User: A lone tyrosine stands out in this site, among small helical residues and a stretch of strand. The target is a Halobacterial output domain-containing protein from Natrialbaceae, possibly just one domain of it.

Target sequence: MGPGESTSVKIAKKVAARDGTSPSDLQPPLYAAVDTDALDALFRPSTTRETDLRLEFTYRGYTISVTPPQEIEIEPRCSSAEPPVD

Starting 93-residue minibinder: MKKKLTLFIKIEENEKTGNYIVELNVNGERMVYEVDPKNSTIKPVGSDEKVDVKDALKEIYEKFKKQVGPEHADILDEFIKFVKKFFEKLIKQ

Backbone model:
Amino acid sequence: MGPGESTSVKIAKKVAARDGTSPSDLQPPLYAAVDTDALDALFRPSTTRETDLRLEFTYRGYTISVTPPQEIEIEPRCSSAEPPVD
Amino acid sequence: MKKKLTLFIKIEENEKTGNYIVELNVNGERMVYEVDPKNSTIKPVGSDEKVDVKDALKEIYEKFKKQVGPEHADILDEFIKFVKKFFEKLIKQ
């Protein structure tokens, strides 16, 4: 099983894991940053079939990249988490 | 034979100003907006003229509709709806 989990829920879980917290404790919650219903509708598999869709957005100091069928990449924004390597 | 539809949305906060840069691309047609939540304004990047949400969405839809065939109307509608909800979330504040 597994096809019932929405894209927005997967994003919240991955961000919470990176922060070491639970999805219900995220501040601000994901739905305050983006409309999660619209996000889930956009990434519905029946809608994205045979398209090359990509969403990137900023949330809680991360850059989040989303591609179908629910591939989510989370990278820290470069300004605060790591010292410069030069 | 149909070209594969490419859709790209990038929403990046400018941490120095609190403004957002919203970049949209459909099949190589690129539109970029700066959104200022403090002043509730939207401005196409490279223009001095601010636009309201309805005018921005109309222009976005008109421009991108030309890039998609009818078989992709559903995803274009959802794409526009996502952009609309994002603008409305920022501009209502």

How do they meet?

Reply: The binder's first strand pairs with target D52 to T58, while its second helix lies across target A38, L39 and L42 and reaches that tyrosine, Y31. All structures and effects on binding here are computed predictions, not measurements.

User: Each candidate makes substitutions in the incumbent, the best binder so far. What does I75E/E78I do?

Reply: It ranks worse than the start. In the binder's second helix, E75 keeps target T47 and T51 and adds E50, while I78 adds A41 to L42. Bringing one glutamate beside another may cost more than the added contact gains.

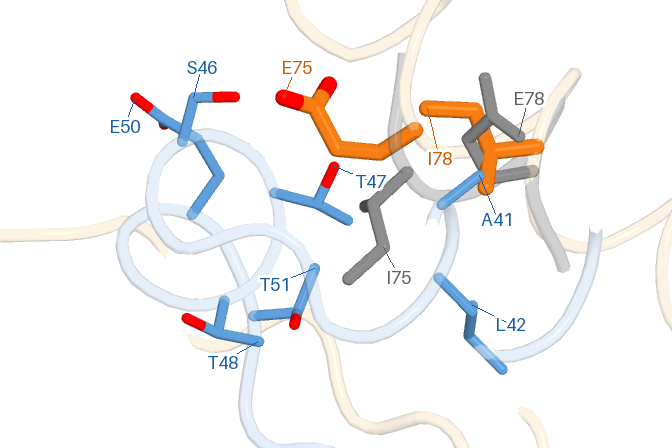
I75E/E78I near target L42, T47 and E50, with old side chains gray, new ones orange and target residues blue. The close-ups each come from a single predicted structure, whose polar contacts are dashed; the text counts only contacts that most of the models share.

User: And F8Y/I11V/I75V/F79L?

Reply: This also ranks worse. Y8 gains a hydrogen bond to target E56, but V11 loses target F57 and the backbone bond to T58, and V75 loses T51. L79, like the phenylalanine, only grazes target L42. The shorter valines may leave gaps.

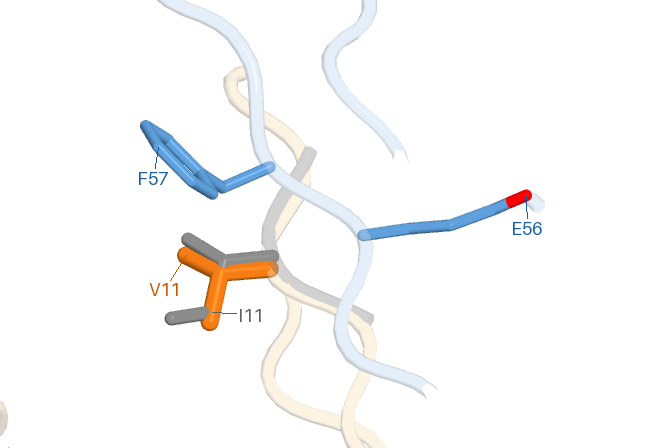
I11V beside target E56 and F57.

User: What about T6H/K10Y/E13S/K85Y?

Reply: That ranks far worse. H6 hydrogen-bonds to target D52, Y10 stays against E56, and Y85 leaves A38 to bond with the backbone of Y31 and A32. However, S13 loses target R77, and binder I11 loses its bond to T58. That end of the strand pairing may be fraying.

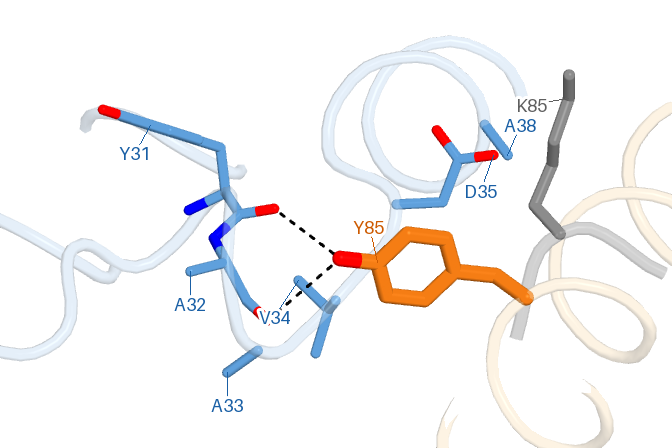
K85Y by target Y31, A32, D35 and A38.

User: How does K4E/L7K/F8I/E15P fare?

Reply: It ranks far worse than the incumbent. E4 puts a negative charge near target D52, K7 trades T51 for L53, and I8 loses E56. P15 stays at the fringe of target R77. Repulsion and a lysine in a hydrophobic strand position are both plausible costs.

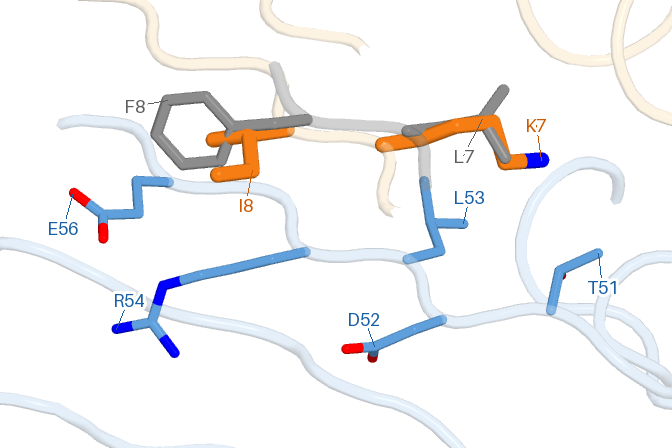
L7K/F8I along target T51 to R54 and E56.

User: And L5Y/L7K/I11V/F79T?

Reply: Again the candidate ranks far worse. Y5 keeps the leucine's contacts, K7 moves from target T51 to L53, and V11 loses F57. T79 hardly meets target L42, as before. The strand's backbone bonds survive, so the cost may lie in poorer hydrophobic filling around them.

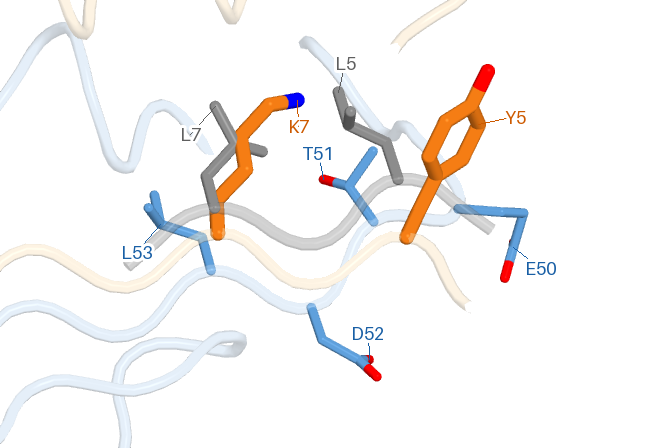
L5Y/L7K near target E50 to L53.

User: What happens with F86N/K89L?

Reply: It ranks better and becomes the incumbent. Late in the second helix, F86 only brushes target A33, whereas N86 hydrogen-bonds to the backbone of D35. L89 gives up the lysine's bond to target Y31 but keeps A32, A33 and V34. An amide suits exposed backbone and leucine suits that nonpolar patch, though their shares cannot be separated. Elsewhere, binder E15 now forms a salt bridge with target R77.

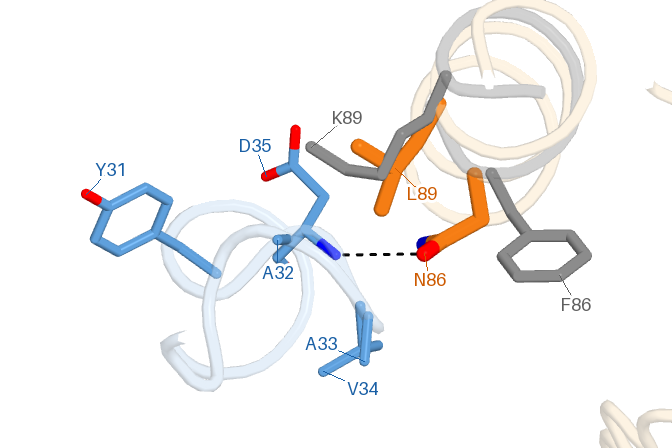
F86N/K89L beside target Y31 to D35.

User: From there, what does F8L/I9K/E13K/E15P do?

Reply: It ranks far worse. L8 loses target E56, K13 loses the backbone bond to T58, and P15 loses the salt bridge to R77. K9 keeps the strand pairing but sets a charge against target L55, probably a poor match.

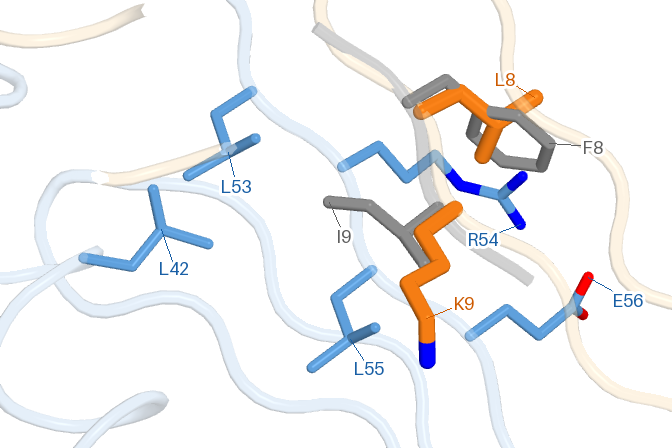
F8L/I9K near target R54, L55 and E56.

User: And L7F/E12S/I75V/E78L?

Reply: That one ranks worse. F7 keeps the leucine's contacts and L78 settles against target A41, but V75 loses E50, and S12 gives up faint contact with T58 and R77. Binder L5 and E13 lose backbone bonds at opposite ends of the strand, suggesting a looser pairing.

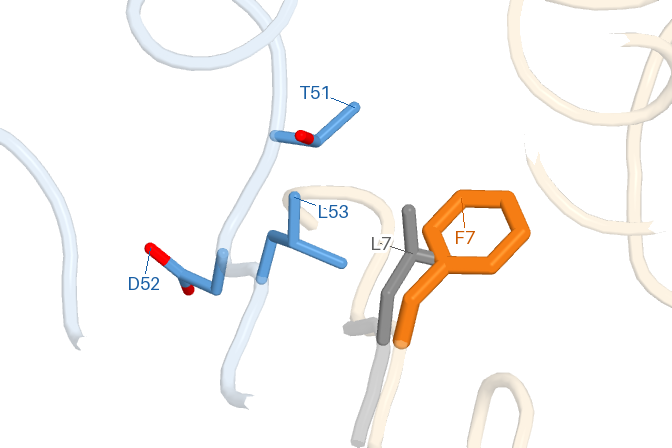
L7F beside target T51, D52 and L53.

User: What about L7D/E78R/F82Y/L89F?

Reply: It ranks far worse, and no reliable binding arrangement emerges, so the new contacts are unknown. In the incumbent, L7 meets target L53, and F82 nestles among V34, A38, L39, L42 and L55. A charge or hydroxyl in those greasy surroundings could be costly.

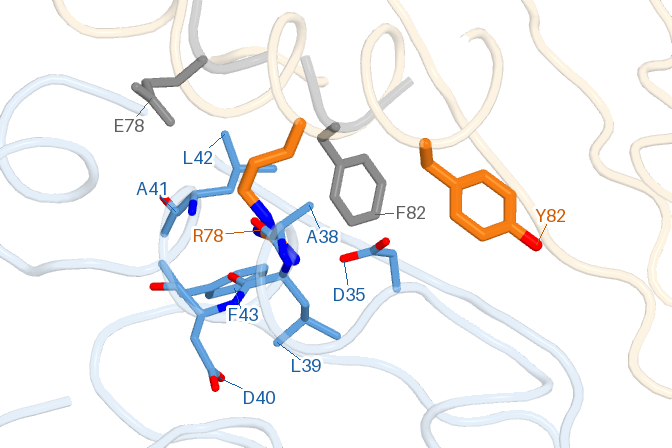
E78R/F82Y laid onto the earlier design's pose, near target A38, L39, A41 and L42.

User: And L7M/E13D/F82L/N86R?

Reply: This ranks far worse too. L82 keeps target A38 and L39 but loses V34, L42 and L55, so it probably underfills the hollow. R86 bonds to target A33 instead of D35, and M7 loses T51 and the bond to D52. D13 gains a salt bridge with target R77 but loses T58.

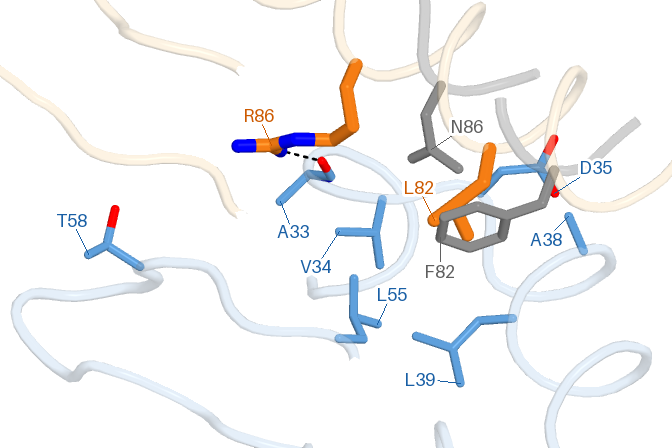
F82L/N86R near target A33, D35, A38, L39 and L55.

User: How does F8Y/L57A/L76F/K81D compare?

Reply: It ranks about the same, so the incumbent stays. Y8 still lies against target R54 and E56 and adds a hydrogen bond to E56, while binder K4 and L5 shed some contacts. The other substituted positions make no lasting target contact.

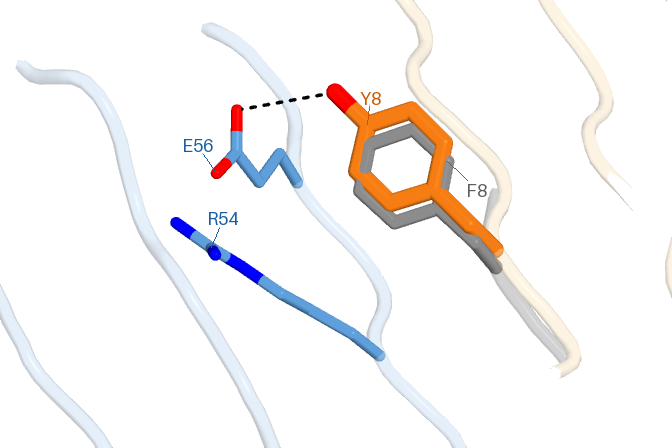
F8Y beside target R54 and E56.

User: And K2P/K4Y/L7M/I75Q?

Reply: The ranking is essentially unchanged. Y4 spreads from target D52 onto E50 and T51, while M7 loses T51. Q75 only skims target S46 and T51, where isoleucine sits firmly on T47, E50 and T51. P2 stays clear. Gains and losses may cancel.

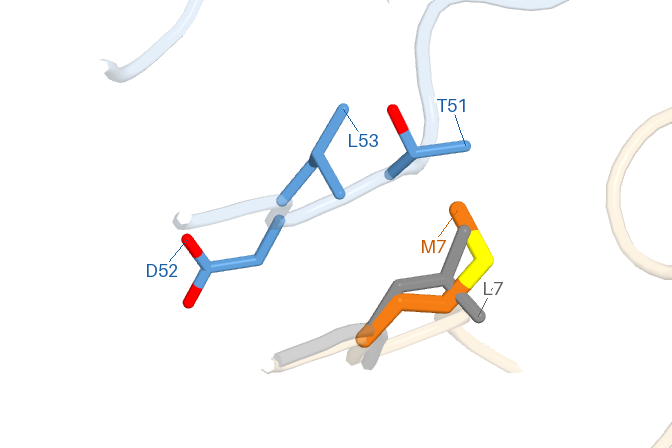
L7M near target T51, D52 and L53.

User: What does M1P/F8Y/I75Q/E78V do?

Reply: It ranks better and takes over as incumbent. Q75 hydrogen-bonds to the backbone of target T47 and R49. V78 rests on target A41, L42 and T47, a largely nonpolar spot where glutamate makes little contact. Y8 bonds to target E56, and P1 makes no lasting contact. F8Y and I75Q each appear in earlier ties, so valine may help seat the glutamine, but nothing isolates that effect.

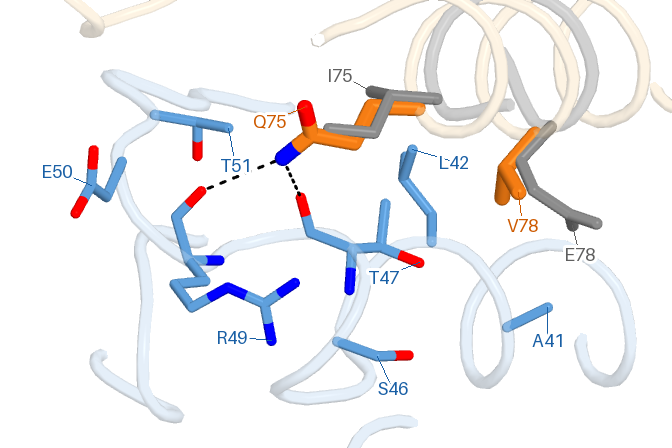
I75Q/E78V near target A41, L42, T47 and R49.

User: On that background, what about K10L/E15P?

Reply: The pair ranks far worse. L10 still touches target E56 but offers it no positive charge. P15, in the loop after the strand, loses the salt bridge to target R77 and stiffens the backbone. Either could matter, since both remove a complementary charge.

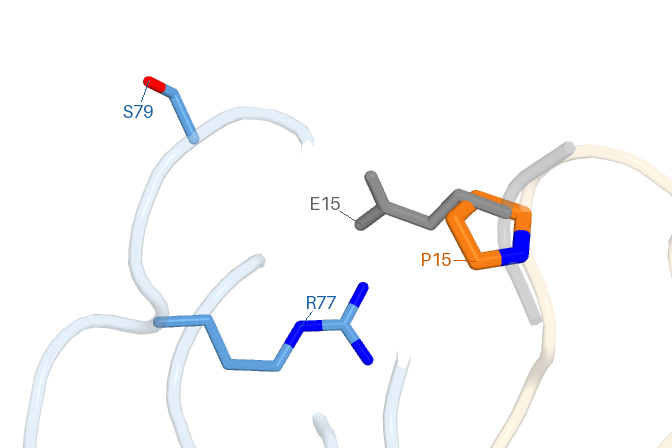
E15P near target R77 and S79.

User: And T6S/E29L?

Reply: It ranks level with the incumbent. Serine, like threonine, only brushes target D52, and binder position 29, on the third strand, has no lasting target contact either way.

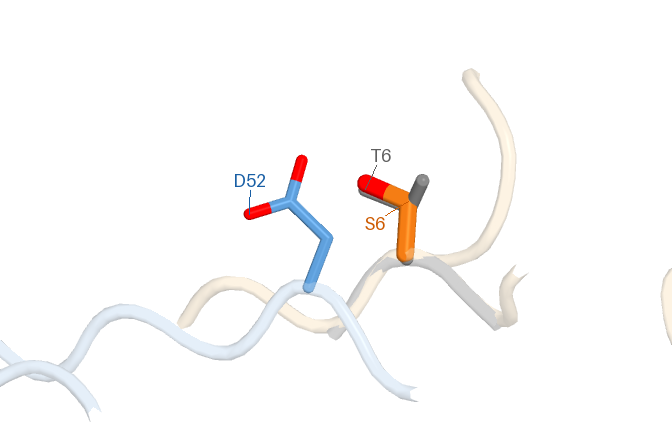
T6S beside target D52.

User: What about L7M/E49V?

Reply: This ranks about the same. M7 keeps target L53 and the backbone bonds to D52 and R54, and adds T51. Binder position 49 is in a loop off the interface, so methionine appears a fair stand-in for leucine.

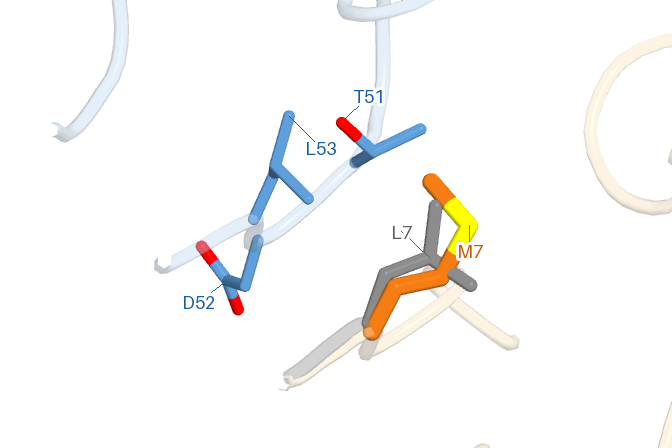
L7M alongside target T51 to L53.

User: And K4Y/T6N/L7M/V78K?

Reply: That ranks worse. Y4 loses the salt bridge to target D52, while N6 and M7 change little. K78 scarcely reaches target A41 and L42, and binder Q75 loses its bonds to T47 and R49. This fits the idea that valine supports the glutamine.

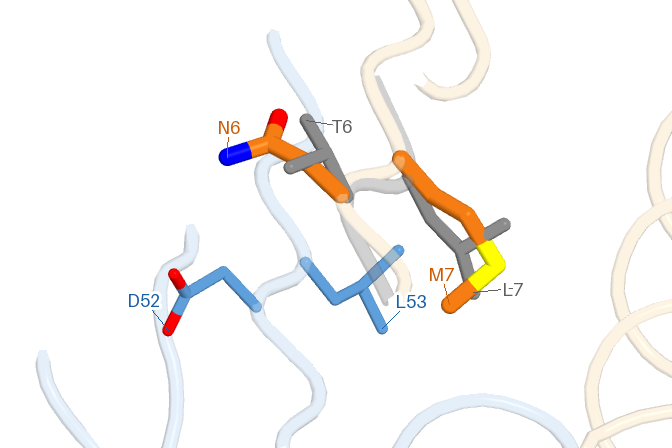
T6N/L7M near target D52 and L53.

User: What does I42V/D52S do?

Reply: The ranking hardly moves. These are the binder's own I42, on its fourth strand, and D52, in a loop. Neither holds a target contact before or after.

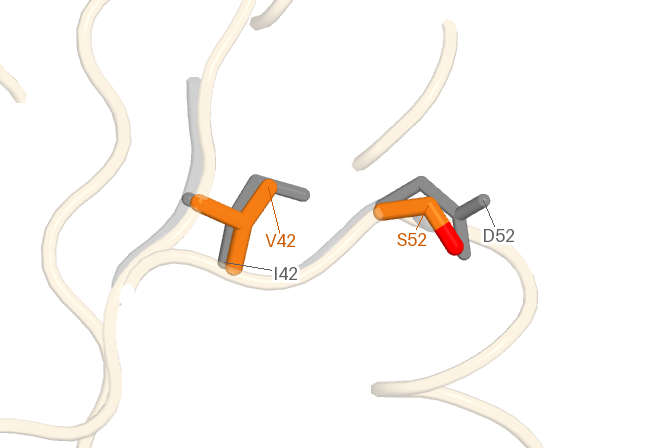
I42V/D52S, with no target residue close enough to draw.

User: And K4S/T6S/L7M/N86Q?

Reply: It ranks on a par with the incumbent, which stays. S4 loses target E50 and the salt bridge to D52, while S6 and M7 keep their predecessors' contacts. Q86 retains the bond to target D35, adds one to the backbone of A33 and touches V34. Either that compensates or the salt bridge matters little.

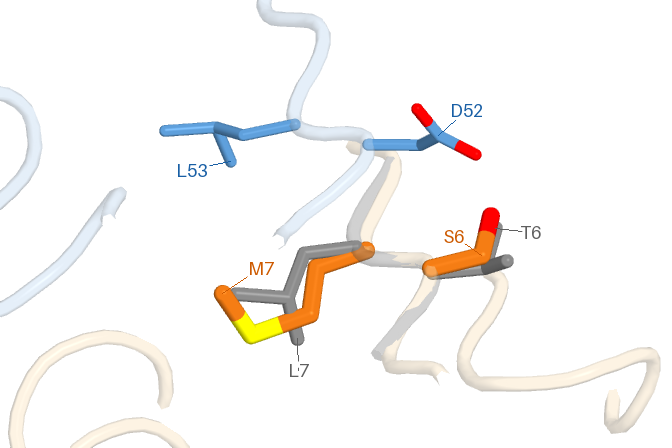
T6S/L7M beside target D52 and L53.

User: Which design is best overall?

Reply: The one carrying F86N/K89L and M1P/F8Y/I75Q/E78V. It ranks far better than the start, and its interface is predicted with confidence.

Final sequence: PKKKLTLYIKIEENEKTGNYIVELNVNGERMVYEVDPKNSTIKPVGSDEKVDVKDALKEIYEKFKKQVGPEHADQLDVFIKFVKKNFELLIKQ

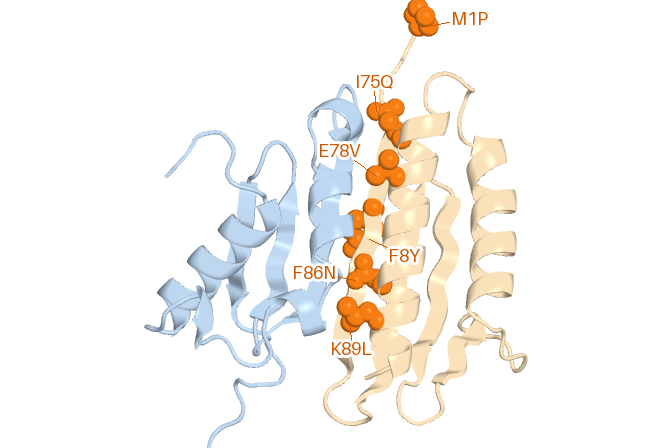
The final complex, with the target pale blue, the binder pale orange and side chains that differ from the start as orange spheres.

User: What does this target want from a binder?

Reply: The predictions favor a strand paired along target E50 to T58, with leucine or methionine at binder position 7, isoleucines at 9 and 11, and an aromatic at 8. They also favor keeping binder K10 by target E56, and binder E13 and E15 by target R77.

On the binder's helix, they favor F82 filling the hydrophobic hollow, V78 and L89 on nonpolar patches, and amides at 75 and 86 that reach target backbone.

Most substitutions come in groups, so individual blame is uncertain. Still, the predictions argue against charges at binder positions 7 and 9, shrinking 11, replacing F82, lysine at 78 and proline at 15.